# Reshaping a minibinder against an ArsR family regulator

The surface covered by this binder is a mostly hydrophobic patch on an ArsR family transcriptional regulator from Clostridiales Family XVII. Incertae Sedis. Two helices near the start of the chain, the short loop between them and a later helix with its trailing loop form the site, which also carries several charged side chains.

Target sequence: MFEQQADLFKALADPMRLRILALLRTREACVCELAGLLPITQPAVSQHLRKLRQAGLIHERRHKYWTYYAVRTDLDPALAALIEQLPHVEADEQWLATHQVETSCEVLVPVESVGVTGPAAND

Starting minibinder, 66 residues: MSPFEKTLDILAEMMPGSPRAKRLIEEYRKLDVDADDWAELLAEVFKIMAEELEEERRRRRRRRRR

Folding the sequences together gives this model.
């Protein structure tokens, strides 16, 4: 009880992790997208995401070359309401809403995998 | 009511027995938070809440060791 709640508040006691949560409210995202929208490096974003996942706030989904992160949908109602009410940066949310992960992370996909006949564009 | 003020209301309910968190939240209600520092302010509230839970855990351990 107290240990879990203290760990939860520690995970939320970082301005960059709060900004990450606010961004993930729009849609799932990969590390490269988050690093492009935040003034920190990709390794730093990865470390923040690990802390958020360990606290039970987000989950990951792997698809081919990308790992997508999303806010969990089974959170306690007070916590879900908190995340929903976080202030937001309108320009970043608009960018995420108009760009798909496959498009924004395209440069990270190896050329050899692009030559494979796969239905990745329809996922 | 602004999204920041709504967030403060939620925080106050998450730990109603925390005088330090309540004082900080009341200070923040007086601020004009149209600036880009909302995350810094909210992170400080969470930091205080986590510290108080850790202090209570340490007090309980000390009492049990006696």
């Amino acid at each position: 009880m107290f240990e879990q709640q203290a760990d939860l508040f520690k995970a939320l006691a970082d301005p960059m992790r709060l900004r990450i949560l606010a961004l993930l409210r729009t849609r799932e995202a990969c590390v490269c997208e988050l690093a492009g929208l935040l003034p920190i490096t990709q390794p730093a974003v990865s470390q923040h995401l690990r802390k958020l996942r360990q606290a039970g706030l987000i989950h990951e989904r792997r698809h081919k070359y990308w790992t997508y992160y999303a806010v969990r949908t089974d959170l306690d109602p007070a916590l879900a309401a908190l995340i929903e009410q976080l202030p937001h940066v309108e320009a970043d949310e608009q960018w995420l809403a108009t760009h798909q992960v496959e498009t924004s992370c395209e440069v990270l996909v190896p050329v050899e995998s692009v030559g494979v006949t796969g239905p990745a564009a329809n996922d | 009511m602004s999204p920041f003020e709504k967030t403060l209301d939620i925080l106050a309910e998450m730990m109603p027995g925390s005088p330090r968190a309540k004082r900080l939240i009341e200070e923040y209600r007086k601020l004009d938070v149209d600036a880009d520092d909302w995350a810094e302010l909210l992170a400080e509230v969470f930091k205080i809440m986590a510290e108080e839970l850790e202090e209570e855990r340490r007090r309980r351990r000390r009492r049990r060791r006696r």

All structures and binding outcomes here were computed, so experiments might show something different.

The starting binder laid helix 3 across the target, from W38 beside target L18 and P87, through F46 against target F9 and L12, to R60 beside target F2. Helix 1 covered target A81, L82 and Q85. Each candidate was built from, and compared with, the baseline, meaning the best design so far. All mutations were in the binder.

## 1. A39F, L53A

As a result of A39F and L53A, predicted affinity was neither gained nor lost. In helix 3, F39 kept alanine's contacts with target P15 and R19 and added L18, A22, P87 and V89. Further along, A53 gave up target F2 and Q5, while binder T7 lost its hydrogen bond to the backbone of target Q85. Gains and losses may have cancelled, and the starting design remained the baseline.

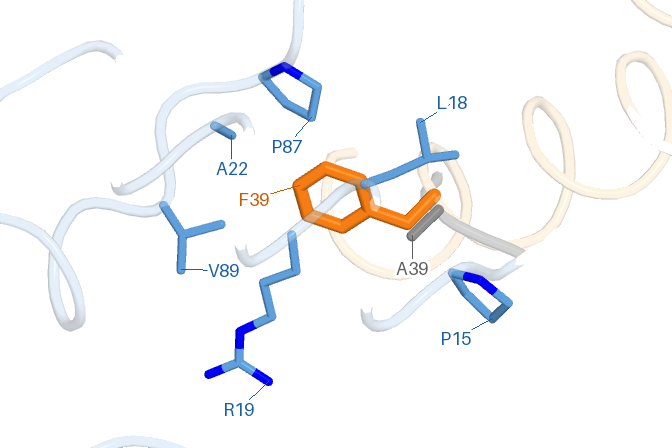
A39F, with the old side chain in gray, the new one in orange, and target P15, L18, R19, A22, P87 and V89 in blue. Here and below, any dashes link polar atoms that lie close in one sampled model; only those that persist from model to model count as bonds in the text.

## 2. L11Y, M49A, L53M

The binder received L11Y, M49A and L53M, and the predicted outcome for binding was a decline. In helix 1, L11 had rested on target L82, whereas the larger, more polar tyrosine found no steady partner. A49 still touched target F9, but M53 no longer reached target F2. Thinner hydrophobic packing was a plausible cause, and the candidate was dropped.

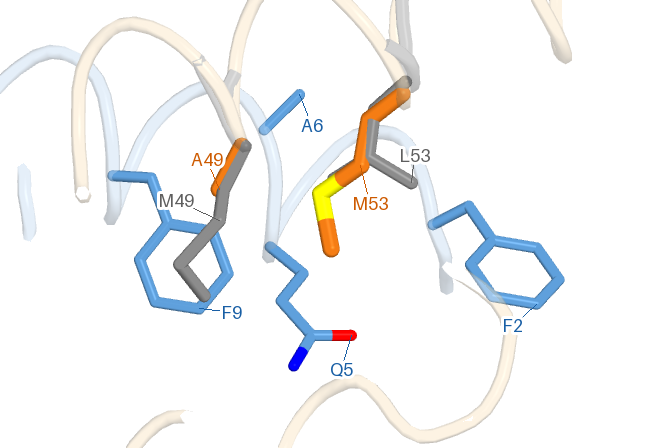
L53M and M49A beside target F2, Q5, A6 and F9.

## 3. E40L, A43G, A50I

The E40L, A43G, A50I candidate was set against the baseline, and its modelled binding was far inferior. These helix 3 positions had faced target F9, K10 and A13 through P15. The candidate could not be placed reliably, leaving no new contacts to interpret. Glycine may have loosened the helix, or branched isoleucine may have crowded a close approach.

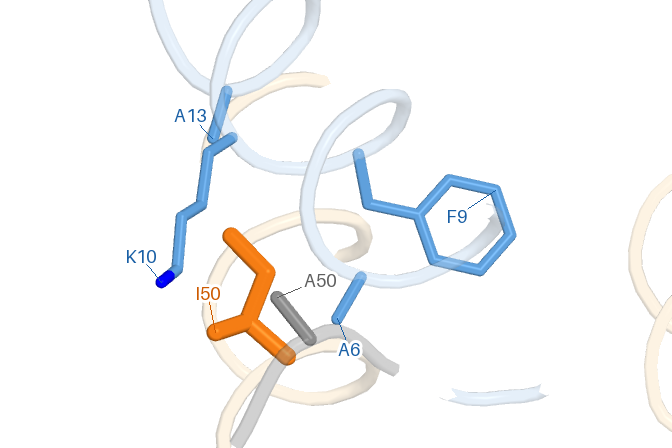
A50I with target A6, F9, K10 and A13.

## 4. A43L, A50E, E54K

If I had to sum up the prediction for A43L, A50E and E54K in a word, it would be worse. L43 added target L18 and E50 added target A6, but reversing the charge at binder position 54 removed a salt bridge to target K10. The extra contacts apparently did not repay that loss, or the larger side chains fitted poorly where alanines had sat.

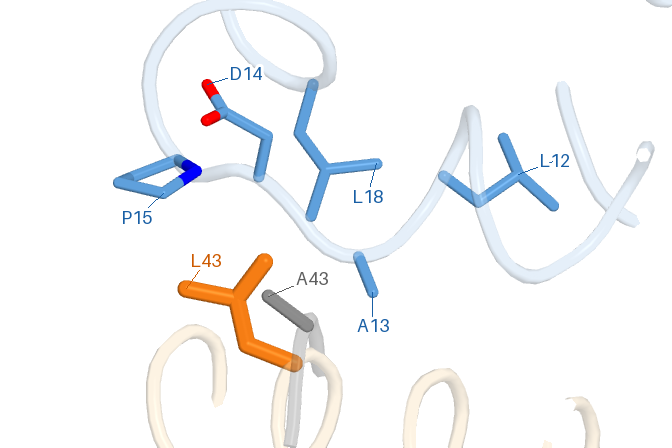
A43L near target A13, D14, P15 and L18.

## 5. T7F, A43Q, E54R

With T7F, A43Q and E54R, the binder lost predicted affinity. F7 traded a hydrogen bond to the backbone of target Q85 for packing on target L82, and Q43 reached only the residues alanine had. R54 formed a salt bridge with target D7 but put a positive charge near target K10. That repulsion may have contributed, as may binder W38 losing target L18 and R19.

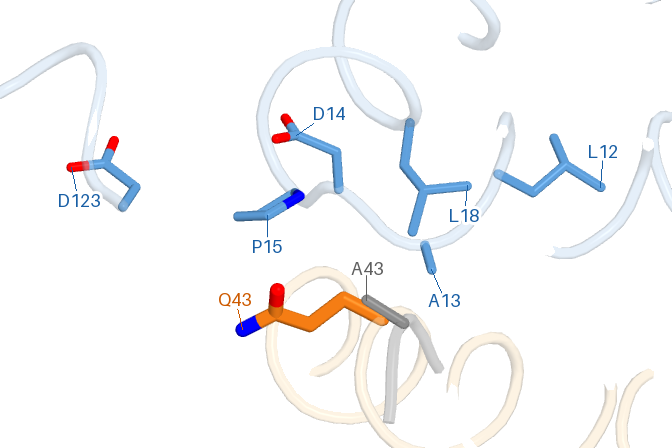
A43Q among target L12, A13, D14, P15 and L18.

## 6. I10M, W38F

Two mutations were made, I10M and W38F, and computed binding declined. M10 retained isoleucine's contacts with target A81, L82 and Q85. W38, early in helix 3, had spanned target L18, R19, A22, L86 and P87, whereas the smaller phenylalanine reached only P87. Uncovering this largely nonpolar patch seemed the likelier cause.

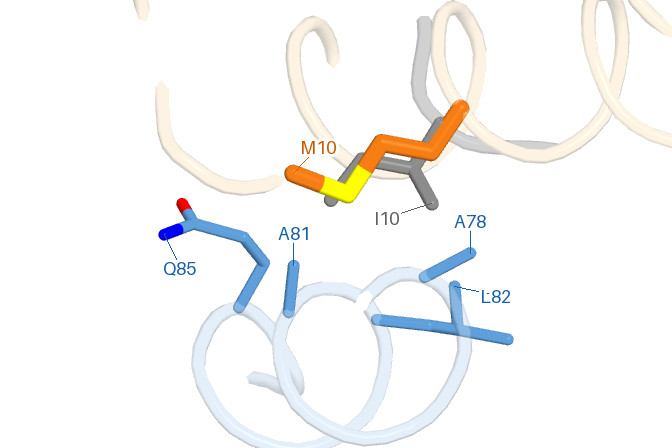
I10M beside target A78, A81, L82 and Q85.

## 7. M15I, F46R, A50L

Compared with the baseline, the M15I, F46R, A50L candidate was predicted to bind far more weakly. No dependable bound structure emerged. All three original residues had touched target F9, and F46 had also nestled against target L12, A13, L18 and L82. Burying arginine's charge there would probably be costly, although the other mutations could have contributed.

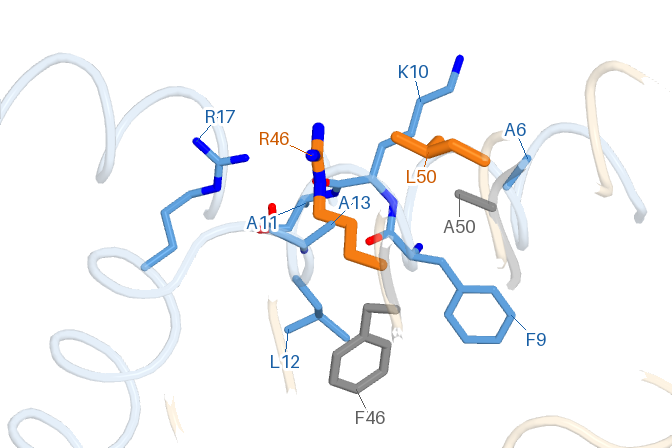
F46R and A50L overlaid on the baseline pose, with target F9, K10, L12 and A13.

## 8. P16R, E40A, L42M

In a word, the prediction for P16R, E40A and L42M was neutral. Loop position 16 had no steady target contact before or after. A40 only grazed target P15, where glutamate had packed, and M42, like the leucine before it, merely brushed target L18. These peripheral positions appeared tolerant, but the mutations were not kept.

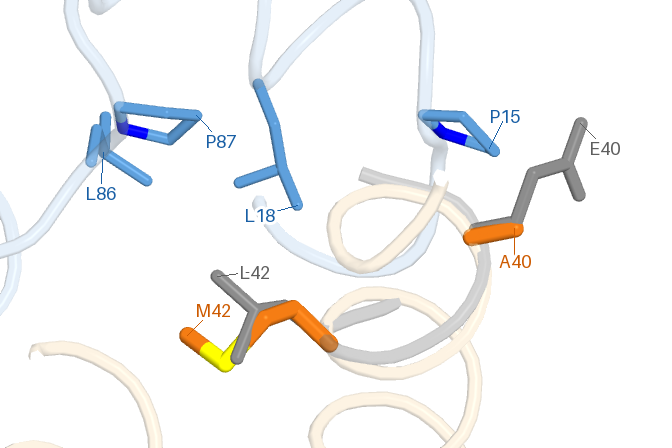
L42M and E40A near target P15, L18, L86 and P87.

## 9. P3V, F46N, E54N

As a result of P3V, F46N and E54N, much predicted affinity was lost. The original residues had supplied a contact with target P87, the central aromatic packing and the salt bridge to target K10, respectively. The candidate's placement was too uncertain to read, but small, neutral, polar asparagine was unlikely to replace either a ring or a charge.

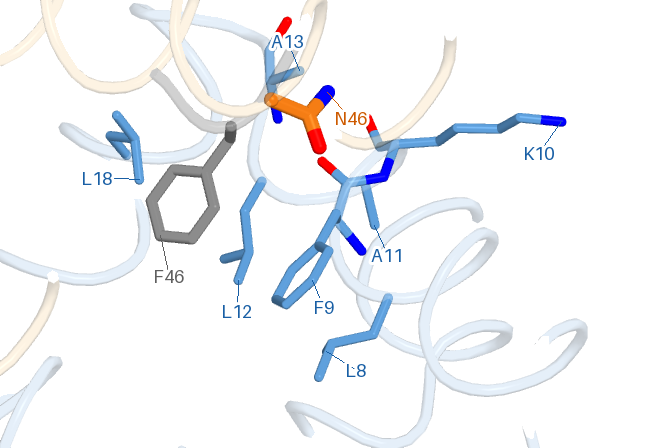
F46N superimposed on the baseline pose, with target F9, L12, A13 and L18.

## 10. L42G, F46E

The binder was given L42G and F46E, and the outcome for modelled binding was a steep decline. Again, no reliable pose was found. L42 had made only glancing contacts, so suspicion fell on placing a carboxylate in the hydrophobic site around target F9 and L12. Glycine could also have destabilized helix 3.

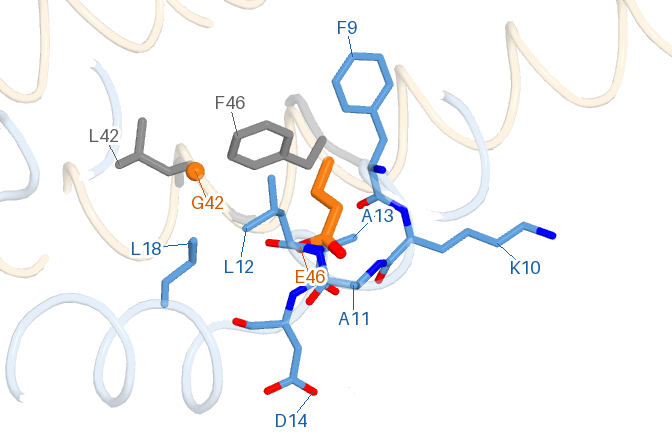
F46E and L42G laid onto the baseline pose, with target F9, L12, A13 and L18.

## 11. K6R, P16R, R57E

The K6R, P16R, R57E candidate was set against the baseline, still the starting design, and its predicted binding was superior. R6 lay against target Q85 as lysine had, R16 made no steady contact, and E57 left target E3 to graze F2. These contacts did not explain the gain.

Elsewhere, binder L11 gained target F9 and binder M14 gained target A78 and L82, while binder T7 and I10 let go of target Q85. Helix 1 may have settled better onto the hydrophobic surface. All three mutations were carried forward as the new baseline.

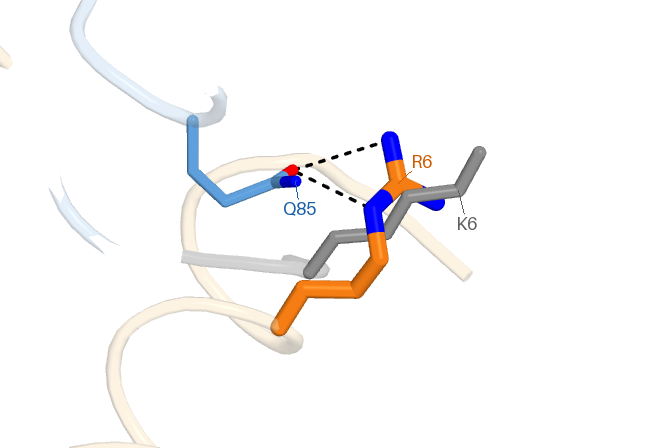
K6R beside target Q85.

## 12. P3S, F46L, L53A

If one word had to cover the prediction for P3S, F46L and L53A, it would be worse. S3, early in helix 1, picked up target P87. L46 kept four of phenylalanine's partners but fell short of target L82, and A53 lost target Q5 and F9. Shrinking two hydrophobic side chains probably left the interface less well filled, and the baseline stood.

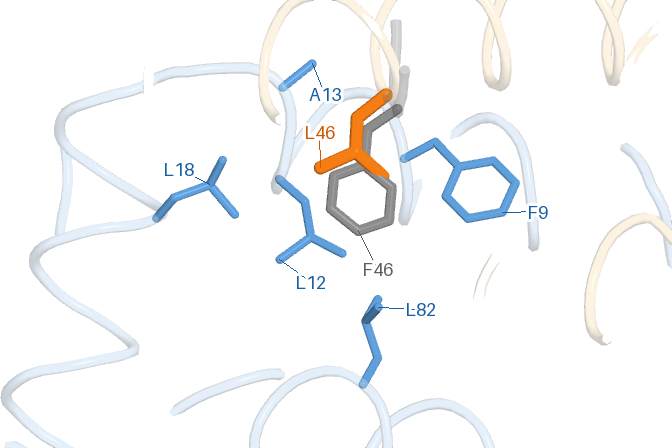
F46L with target F9, L12, A13, L18 and L82.

## 13. R6Y, A39Y, A43L

Through R6Y, A39Y and A43L, a great deal of computed affinity was lost. Y6 stayed on target Q85, Y39 hydrogen bonded to the backbone of target P15 and packed against L18 and P87, and L43 added target L18. Meanwhile, binder M14, W38 and E40 lost target F9, L86 and P15, respectively. The contacts did not account for so large a drop, though two bulky residues a helical turn apart may have strained the fit.

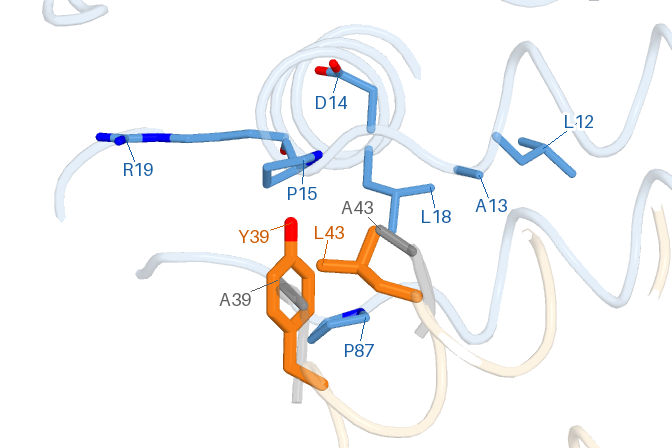
A43L and A39Y near target A13, D14, P15, L18 and P87.

## 14. A39F, L53A

A39F and L53A were introduced again, now alongside R6, R16 and E57, and predicted binding improved. In this baseline A39 only brushed target P15 and L18, whereas F39 packed against both, plus R19, A22, P87 and V89. Binder W38 released target L86 and P87, suggesting that F39 took over its role. A53 lost target F9 but kept F2, Q5 and A6, and binder M14 gained a backbone hydrogen bond to target Q5.

Both mutations joined the baseline. The same pair had been neutral in candidate 1, so its predicted value depended on the surrounding sequence.

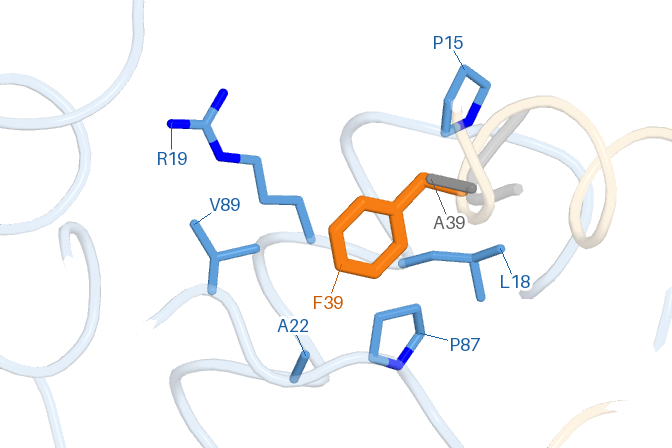
A39F among target P15, L18, R19, A22, P87 and V89.

## 15. F46L, E54A, R60W

Against the updated baseline, the F46L, E54A, R60W candidate showed far inferior modelled binding. L46 lost target L82, A54 gave up the salt bridge to target K10, and position 60, late in helix 3, moved from target F2 to M1. Disturbing three points along one helix may have compounded the cost.

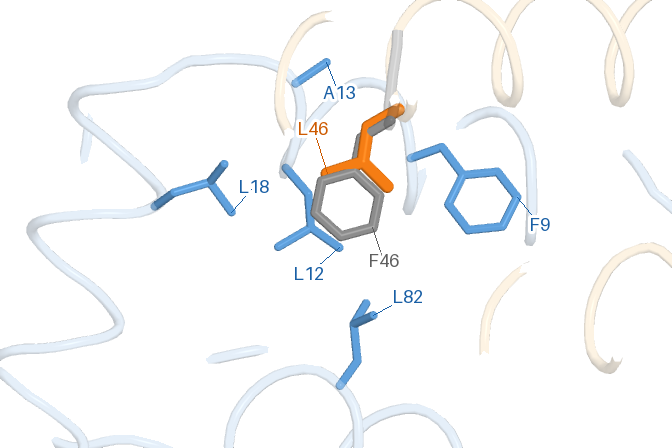
F46L beside target F9, L12, A13, L18 and L82.

## 16. P3S, F46L

Summed up in a word, the prediction for P3S with F46L was worse. Position 3 skimmed target Q85 as either proline or serine, while L46 again failed to reach target L82. This pointed to the missing ring as the likelier cause, although F46L was never tested alone.

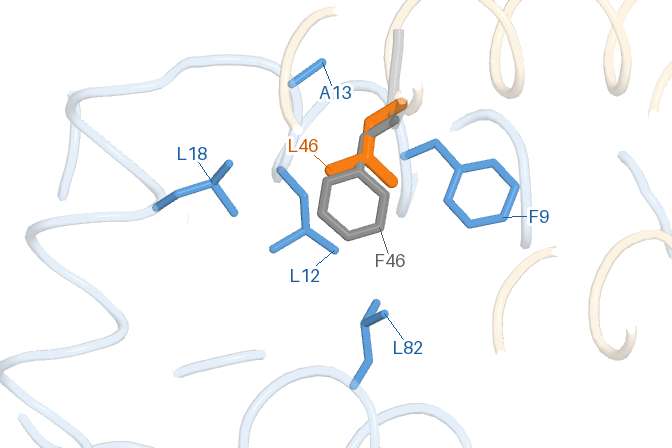
F46L near target F9, L12, A13, L18 and L82.

## 17. F46L, E54A

As a result of F46L and E54A, predicted affinity fell. Contact between position 46 and target L82 disappeared again, as did the salt bridge to target K10, and neither mutation was kept. Candidate 15 differed only by also carrying R60W and had fallen further, suggesting that tryptophan there brought its own penalty.

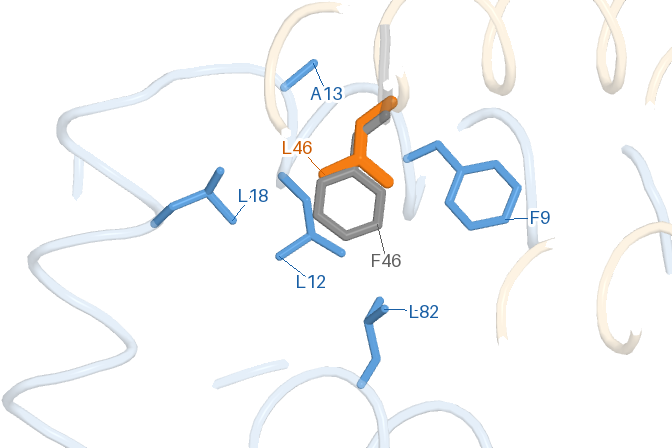
F46L among target F9, L12, A13, L18 and L82.

## The resulting design and what the target wants

Candidate 14 was the best overall. It carried K6R, P16R, A39F, L53A and R57E, had a confidently modelled interface, and was predicted to bind far better than the start.

Final sequence: MSPFERTLDILAEMMRGSPRAKRLIEEYRKLDVDADDWFELLAEVFKIMAEEAEEEERRRRRRRRR

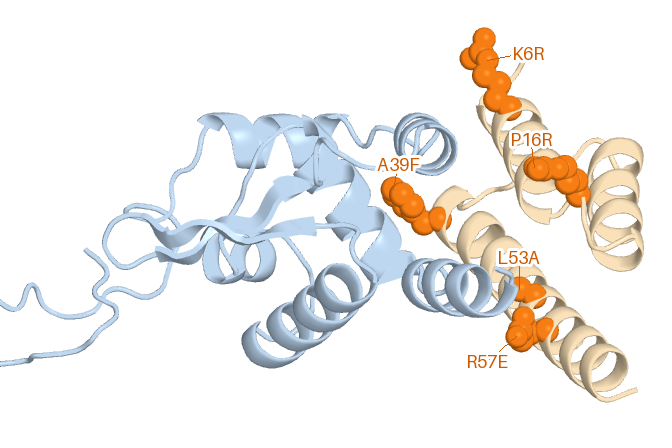
The whole final complex, with the target in pale blue, the binder in pale orange and side chains that differ from the start as orange spheres.

The predictions favored two aromatic anchors on helix 3: F46 against target F9, L12, A13, L18 and L82, and F39 across target P15, A22, P87 and V89. Hydrophobic I10, L11, M14 and M15 on binder helix 1 completed the cover over target F9 and L82. They also favored alanine at binder positions 43 and 50, glutamate at 54 opposite target K10, and arginine over tryptophan at 60, while alanine sufficed at 53 alongside F39. R6, R16 and E57 helped as a group, for unclear reasons, since E57 ended up near the like charge of target E3.

Because mutations came in groups, these preferences remain inferences. The predictions argued against charged, polar or smaller residues at binder position 46, added bulk at 43 or 50, glycine within helix 3, removal or reversal of the charge at 54, and shrinking W38 while position 39 was still too small to cover the same patch.